Shaping a nanobody against a yeast Impact domain

A lone tryptophan sits on a strand at this site on the Impact N-terminal domain-containing protein from Saccharomycetales. Nearby are a glutamine-glycine-serine stretch of strand, a short loop and a helical surface. Every structure and outcome here is computed, not measured.

The target: MNESELLVDRKSKFQGRCCTLTNRTKIDEILQNLLENDKRVRKASHPHMYAWRIGATEQGSSDNGENGAGQRLLTLLHQANVVNVLVIVTRWYGGIPLGSSRFRHISSTAVASLKKGGFLP

The starting nanobody: QVQLQESGGGLVQAGGSLTLSCAVSGLTSDNYAIGWFRQAPGKEREFVAAIMLNLGLTYYTDSVKGRFTISRDNAKNTVFLQMNSLKPEDTAVYYCAAQRLRNDFMTADPSYFSYWGQGTQVTVSS

Structure prediction before any mutation:
């Protein structure tokens, strides 16, 4: 899975991940494997905020407890015209509310992972 | 109870334009996608375009991209399909339909649309 660098802001940490997705029934397996193989992800406040697209007309998202995160990620995939992808962002809450900055960090770490995966230039 | 009513169909020459309207009532939230499907005689209904009411994101089948535009009037709960550069193969009954969204899941599969209008005929002559 393609990973962004860790982004740190006021002790909160964010990391984006992405992979190719051609079958939506694989999402649960991918998320389960991420949790089983990475103890730091298991300790995250929001282990897997995510969005996905398959082709131009099938999609979904999950906030994973961070209201609006899934919608932000889905909008990002749509605006960038990226398909056949699952993008995941992990957040470790640092104790200081970030307000709207959290959505910028969710987007920027997602973009960074998509660039590493070759989904964006 | 969600209700959909199409209007604006008719006969038009190839290369022409039409605007279809879908009046939508009975929505309890904006967690719906409103879509247009079309069905030519002897064929299955096929997806044309959709708009997510909550996010405003739009979707098109490949054969209409660049020619058709889906939009909504926020004040009137009306969804429009602007059809430009019409071709004889666009001839069909056009249906408006609604899909309830859960976790922003949307698909072009007509079996996921629970509410349907009665259809409006579009005929494109050569």
């Amino acid at each position: 899975m393609n990973e962004s660098e860790l982004l740190v802001d006021r002790k909160s940490k964010f990391q984006g991940r992405c992979c190719t997705l051609t079958n939506r029934t694989k999402i649960d397996e991918i998320l389960q494997n991420l949790l089983e193989n990475d103890k730091r992800v298991r300790k995250a406040s929001h282990p897997h905020m995510y969005a996905w697209r398959i082709g131009a007309t099938e999609q979904g998202s999950s906030d994973n407890g961070e209201n609006g995160a899934g919608q932000r990620l889905l909008t990002l995939l749509h605006q960038a015209n990226v398909v056949n992808v699952l993008v995941i962002v992990t957040r470790w809450y640092g104790g200081i509310p970030l307000g709207s900055s959290r959505f910028r960090h969710i987007s920027s770490t997602a973009v960074a992972s998509l660039k590493k995966g070759g989904f964006l230039p | 109870q969600v209700q959909l009513q199409e209007s604006g169909g008719g006969l038009v020459q190839a290369g022409g334009s039409l605007t279809l309207s879908c009046a939508v009532s009975g929505l309890t939230s904006d967690n719906y996608a409103i879509g247009w499907f079309r069905q030519a005689p002897g064929k299955e209904r096929e997806f044309v375009a959709a708009i997510m009411l909550n996010l405003g994101l739009t979707y098109y089948t490949d054969s209409v991209k660049g020619r058709f535009t889906i939009s909504r009037d926020n004040a009137k709960n009306t969804v429009f399909l602007q059809m430009n550069s019409l071709k004889p193969e666009d001839t069909a009954v056009y249906y408006c339909a609604a899909q309830r969204l859960r976790n922003d899941f949307m698909t072009a599969d007509p079996s996921y649309f629970s509410y349907w209008g009665q259809g409006t005929q579009v005929t494109v002559s050569s």

Numbering runs sequentially along each chain, not by an antibody scheme. The binder's CDR3 loop makes backbone hydrogen bonds with target T57, Q59 and S61, while its CDR2 loop rests against target Q71 and H78. Each trial changes the running best, initially this starting design.

Q: What's the likely effect of L57F, T58F, F105Y and Y112T together?

A: Likely a large loss in binding. Binder L57 and T58 normally hold target H78, F105 lies against target R24 and W52, and Y112 hydrogen-bonds to R24. The variant has no reliable pose, and with both patches altered, no single change can be blamed.

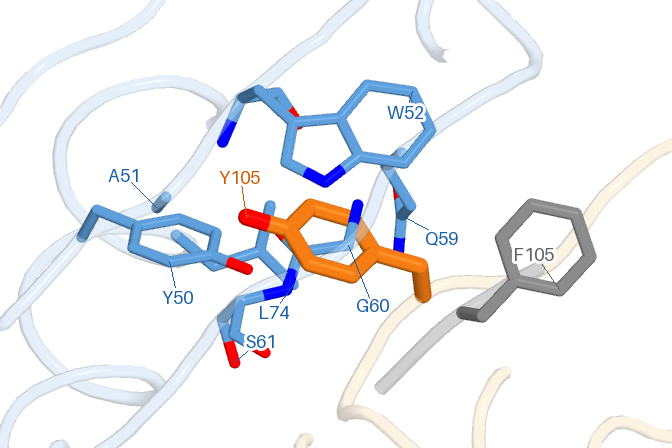
F105Y, overlaid on the earlier pose near target W52, Q59 and L74, with the old side chain gray, the new one orange and target residues blue. The close-ups each come from a single predicted structure, whose polar contacts are dashed; the description keeps to bonds found in a majority of the models.

Q: Is the combination of N103R, D104E, F105M and T107P favourable for binding?

A: No, it is predicted to be very unfavourable. In the running best, binder N103 pairs with the backbone of target S61, and D104 hydrogen-bonds to target S61 and Q71. Longer side chains there, a lost aromatic ring and a proline could each disturb CDR3, but no dependable pose emerges to tell us.

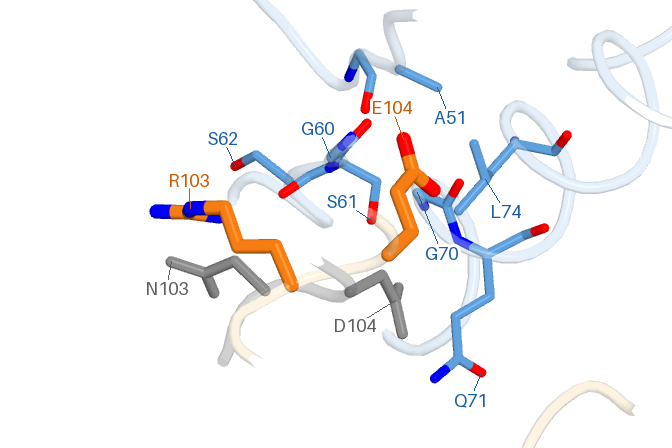
D104E and N103R, overlaid on the earlier pose near target S61, Q71 and L74.

Q: Do L55H, T58P, N103D and T107S give better affinity than the running best has?

A: No, far poorer predicted affinity. Binder L55 originally sits against target Q71, and the backbone of T58 bonds to target H78. Proline restricts the backbone and lacks an amide hydrogen, which makes it a suspect, but the changes arrive together and leave no trustworthy pose.

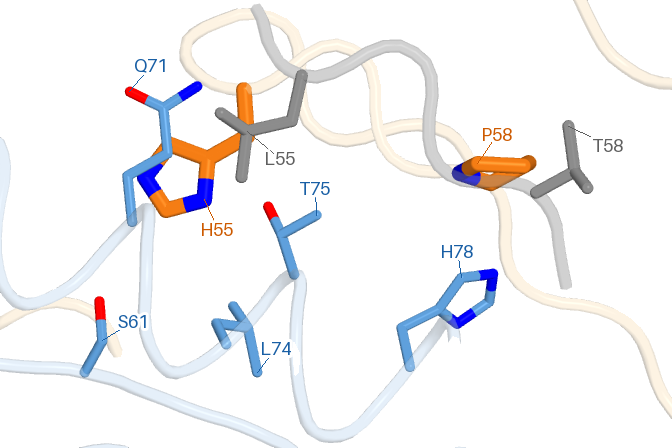
L55H and T58P, with target Q71, L74 and H78.

Q: Does Y59R cost us anything in binding?

A: Yes, much of the predicted binding is lost. The tyrosine, in the binder's CDR2, hydrogen-bonds to target Q59 and lies against both Q59 and H78. Arginine can also donate hydrogen bonds, but probably cannot replace a ring that fits between them. The variant cannot be placed with confidence.

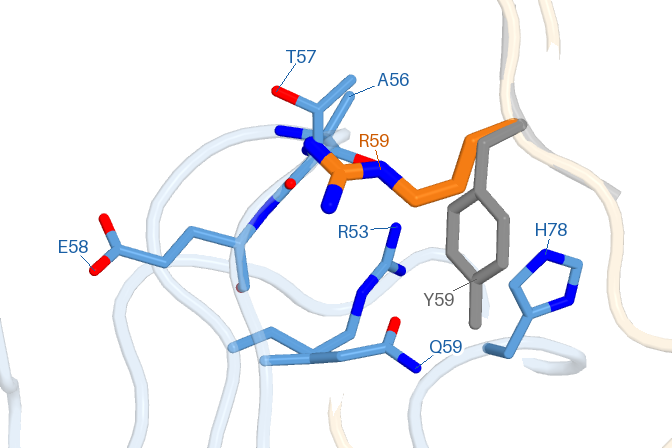
Y59R, overlaid on the earlier pose near target T57, Q59 and H78.

Q: What should we expect from N54I?

A: Likely a large loss in binding, with no reliable pose. Binder N54 only grazes target Q71, so lost contacts hardly explain it. A branched, hydrophobic side chain may suit this part of CDR2 poorly.

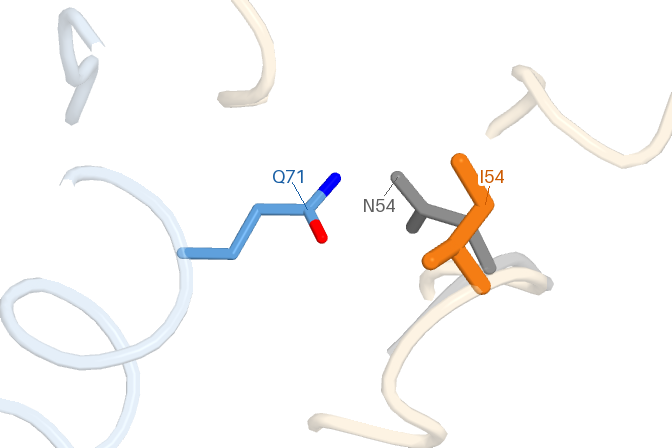
N54I, overlaid on the earlier pose near target Q71.

Q: Could you say whether T107H is a favourable change?

A: It is strongly unfavourable in the prediction. Binder T107 just brushes target T57 and E58, but both its neighbours make backbone hydrogen bonds to the target. A bulky ring might disrupt that pairing, though there is no credible pose to check.

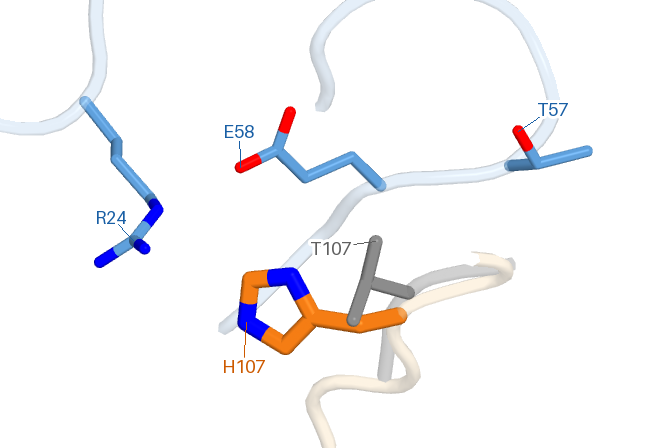
T107H, overlaid on the earlier pose near target R24, T57 and E58.

Q: Do L57M, Y59P, D104A and F105W improve affinity over the running best?

A: No, modelled affinity is far poorer, and the pose is uncertain. The set removes the binder tyrosine that meets target Q59 and the aspartate that bonds to target S61 and Q71. It also alters side chains facing target H78 and W52, so the cause cannot be isolated.

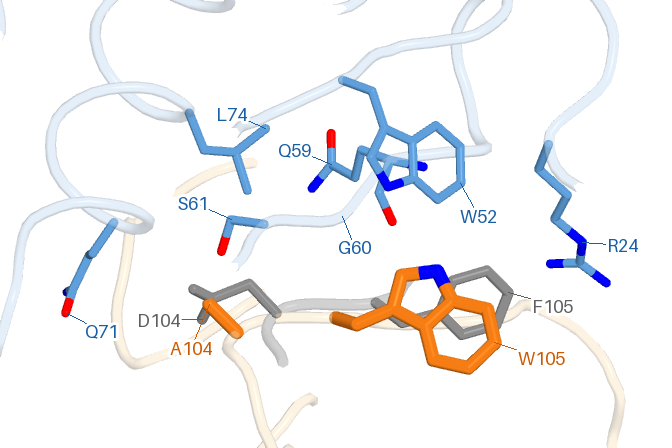
F105W and D104A, with target R24, W52, S61 and Q71.

Q: Is there a binding cost to N103H?

A: Yes, a large predicted one, again without a settled pose. Binder N103 bonds to target S61 through its backbone, which histidine could also do, so the contacts don't explain the loss. Asparagine may favor the loop shape that this bond needs.

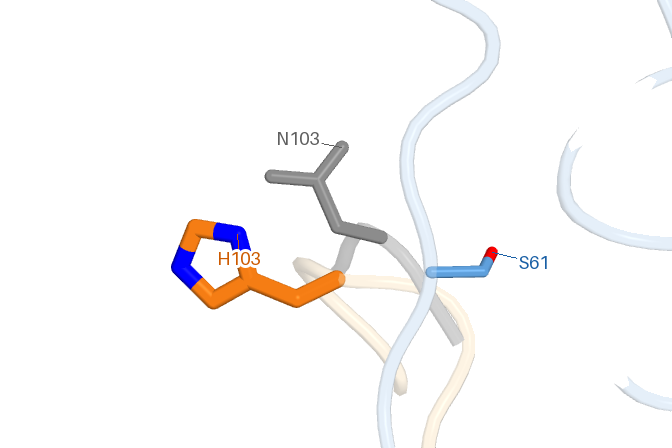
N103H, overlaid on the earlier pose near target S61.

Q: What's the likely effect of F113W?

A: Likely a gain in binding, and it joins the running best. Neither ring makes steady contact with the target from this CDR3 position. Elsewhere, binder D104 gains a backbone hydrogen bond to target Q59, while binder A108 eases away from target T57. The larger ring may help indirectly by bracing the loop.

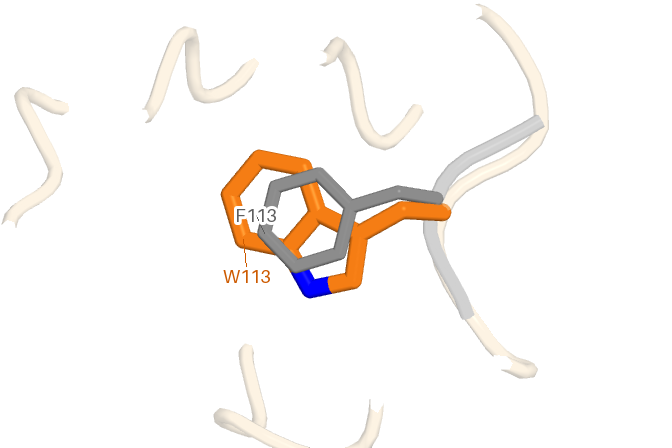
F113W, with no target residue close enough to be drawn.

Q: Is S29D favourable for binding the target?

A: It is predicted to be neutral, and the running best stays as it is. Neither serine nor aspartate at this CDR1 position keeps contact with the target, so the added charge apparently has little to act on.

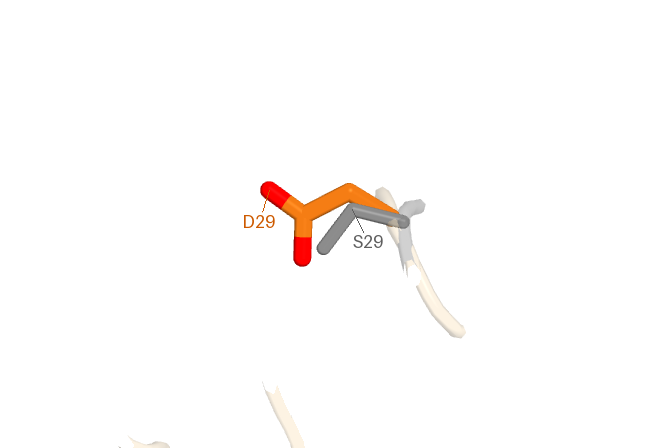
S29D, with no target residue near enough to show.

Q: Does L55Y give better affinity than the running best has?

A: No, poorer predicted affinity. The binder's leucine rests on target Q71, and the tyrosine reaches both Q71 and L74. Touching more of the target does not help here, perhaps because a rigid ring fits the helical surface less comfortably.

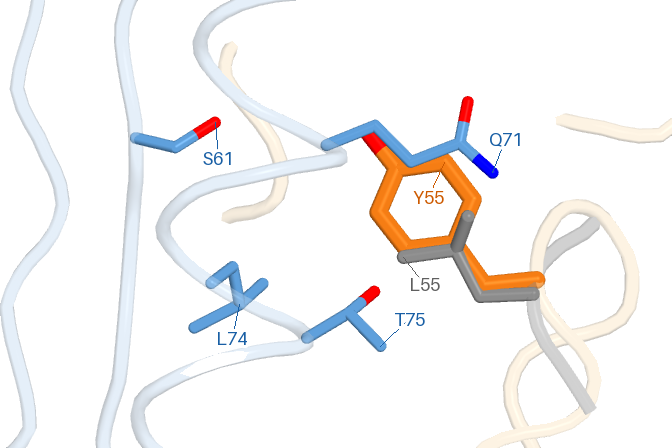
L55Y, with target Q71, L74 and T75.

Q: Does M52N cost us anything?

A: Yes, some computed binding is lost. The methionine in the binder's CDR2 lightly touches target Q59 and L74, while the shorter, polar asparagine reaches only Q59. That suggests even a light hydrophobic contact with L74 is useful.

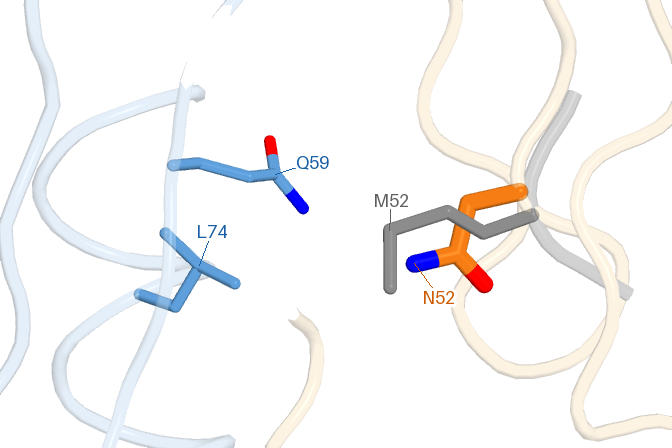
M52N, with target Q59 and L74.

Q: What is M106E likely to do?

A: It likely causes a large loss in binding. Binder M106 lies against target Q59 and pairs with its backbone. The glutamate instead forms a salt bridge with target R24 and contacts W52, and the whole pose shifts. CDR2 gains contacts with target Q71, but binder L57 and T58 lose target H78, and framework F47 loses target T57. The salt bridge apparently cannot repay what the shift gives up.

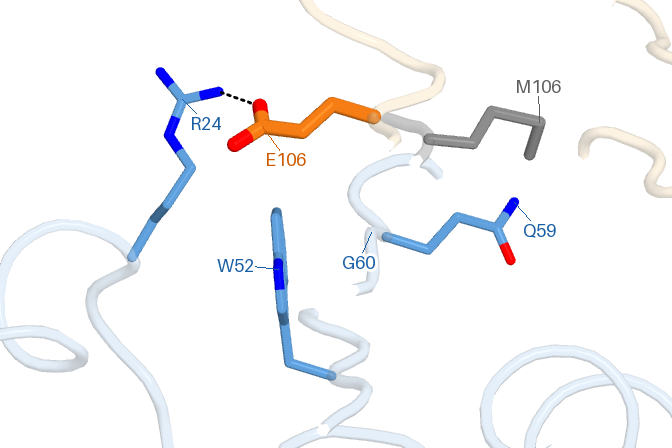
M106E, with the old binder overlaid on the new pose near target R24, W52 and Q59.

Q: Would N54S be a favourable change?

A: Yes, it is predicted to be favourable, and the running best now carries it alongside F113W. Serine skims target Q71 just as asparagine does, but binder M52 now settles against target L74. Given the isoleucine result, a small polar residue here may let CDR2 sit more snugly.

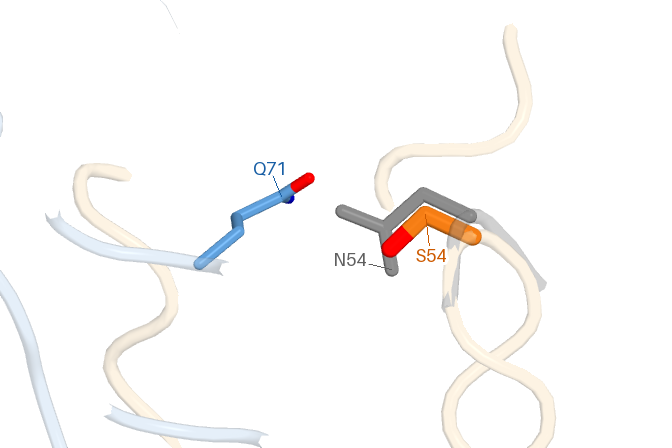
N54S, with target Q71.

Q: Does Y59W raise affinity above the running best?

A: No, expected affinity is far poorer. Tryptophan keeps the hydrogen bond to target Q59 and the contacts with Q59 and H78, and adds target A56. Binder A108 also regains target T57. These contacts don't explain the drop, but with arginine failing too, the position seems particular about tyrosine's size and shape.

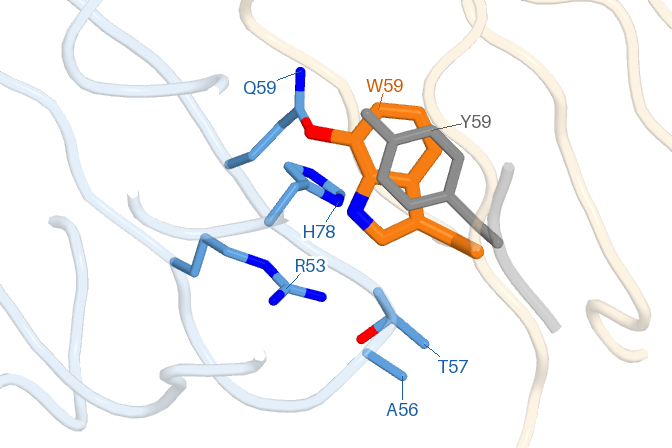
Y59W, with target A56, Q59 and H78.

Q: Do S29D, Q99M, D104N and A108P cost us any binding?

A: No, they gain predicted binding, and all four are kept. Binder P108 lies against target T57 and E58, where alanine only brushes T57, and proline may also stiffen CDR3. Binder N104 keeps the aspartate's bonds to target Q59 and S61 and its contact with L74, but lets go of Q71. Binder D29 and M99 make no steady target contact.

Elsewhere, binder Y59 reaches target T57, N103 adds a bond to target S61, and T107 bonds to target E58, while M52 loosens from target L74. S29D was neutral alone, and none of the other changes is tested separately, so the credit belongs to the set.

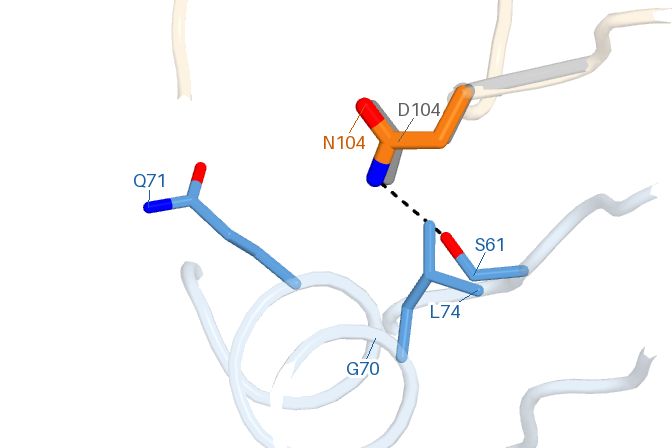
D104N, with target S61, Q71 and L74.

The overall best carries S29D, N54S, Q99M, D104N, A108P and F113W. Its predicted binding is far better than the start's, and its interface is modelled with confidence.

The final sequence: QVQLQESGGGLVQAGGSLTLSCAVSGLTDDNYAIGWFRQAPGKEREFVAAIMLSLGLTYYTDSVKGRFTISRDNAKNTVFLQMNSLKPEDTAVYYCAAMRLRNNFMTPDPSYWSYWGQGTQVTVSS

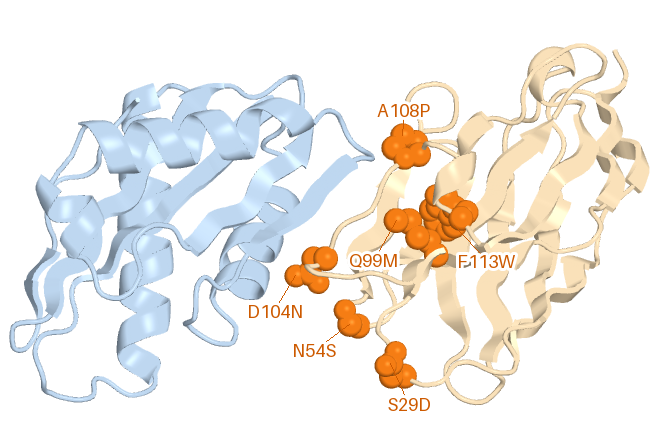
The whole final complex, with the target pale blue, the binder pale orange and side chains that differ from the start as orange spheres.

What does this target want? The predictions favor a CDR3 that lies along target T57 to S61, with backbone bonds from binder N103, N104 and M106. The best design follows these with a compact T107 that bonds to target E58 and a proline against the target's T57 and E58. Binder F105 offers a ring to target W52 and R24, Y112 hydrogen-bonds to R24, and tryptophan at 113 appears to help from outside the interface.

In CDR2, the predictions favor tyrosine at 59 between target Q59 and H78, leucine at 55 against target Q71, a small polar residue at 54 and methionine at 52. Binder L57 and the backbone of T58 hold target H78 in the best design. The things to avoid are histidine at binder 103 or 107, glutamate at 106, a branched hydrophobe at 54, and larger side chains at 55 or 59, even when they add contacts.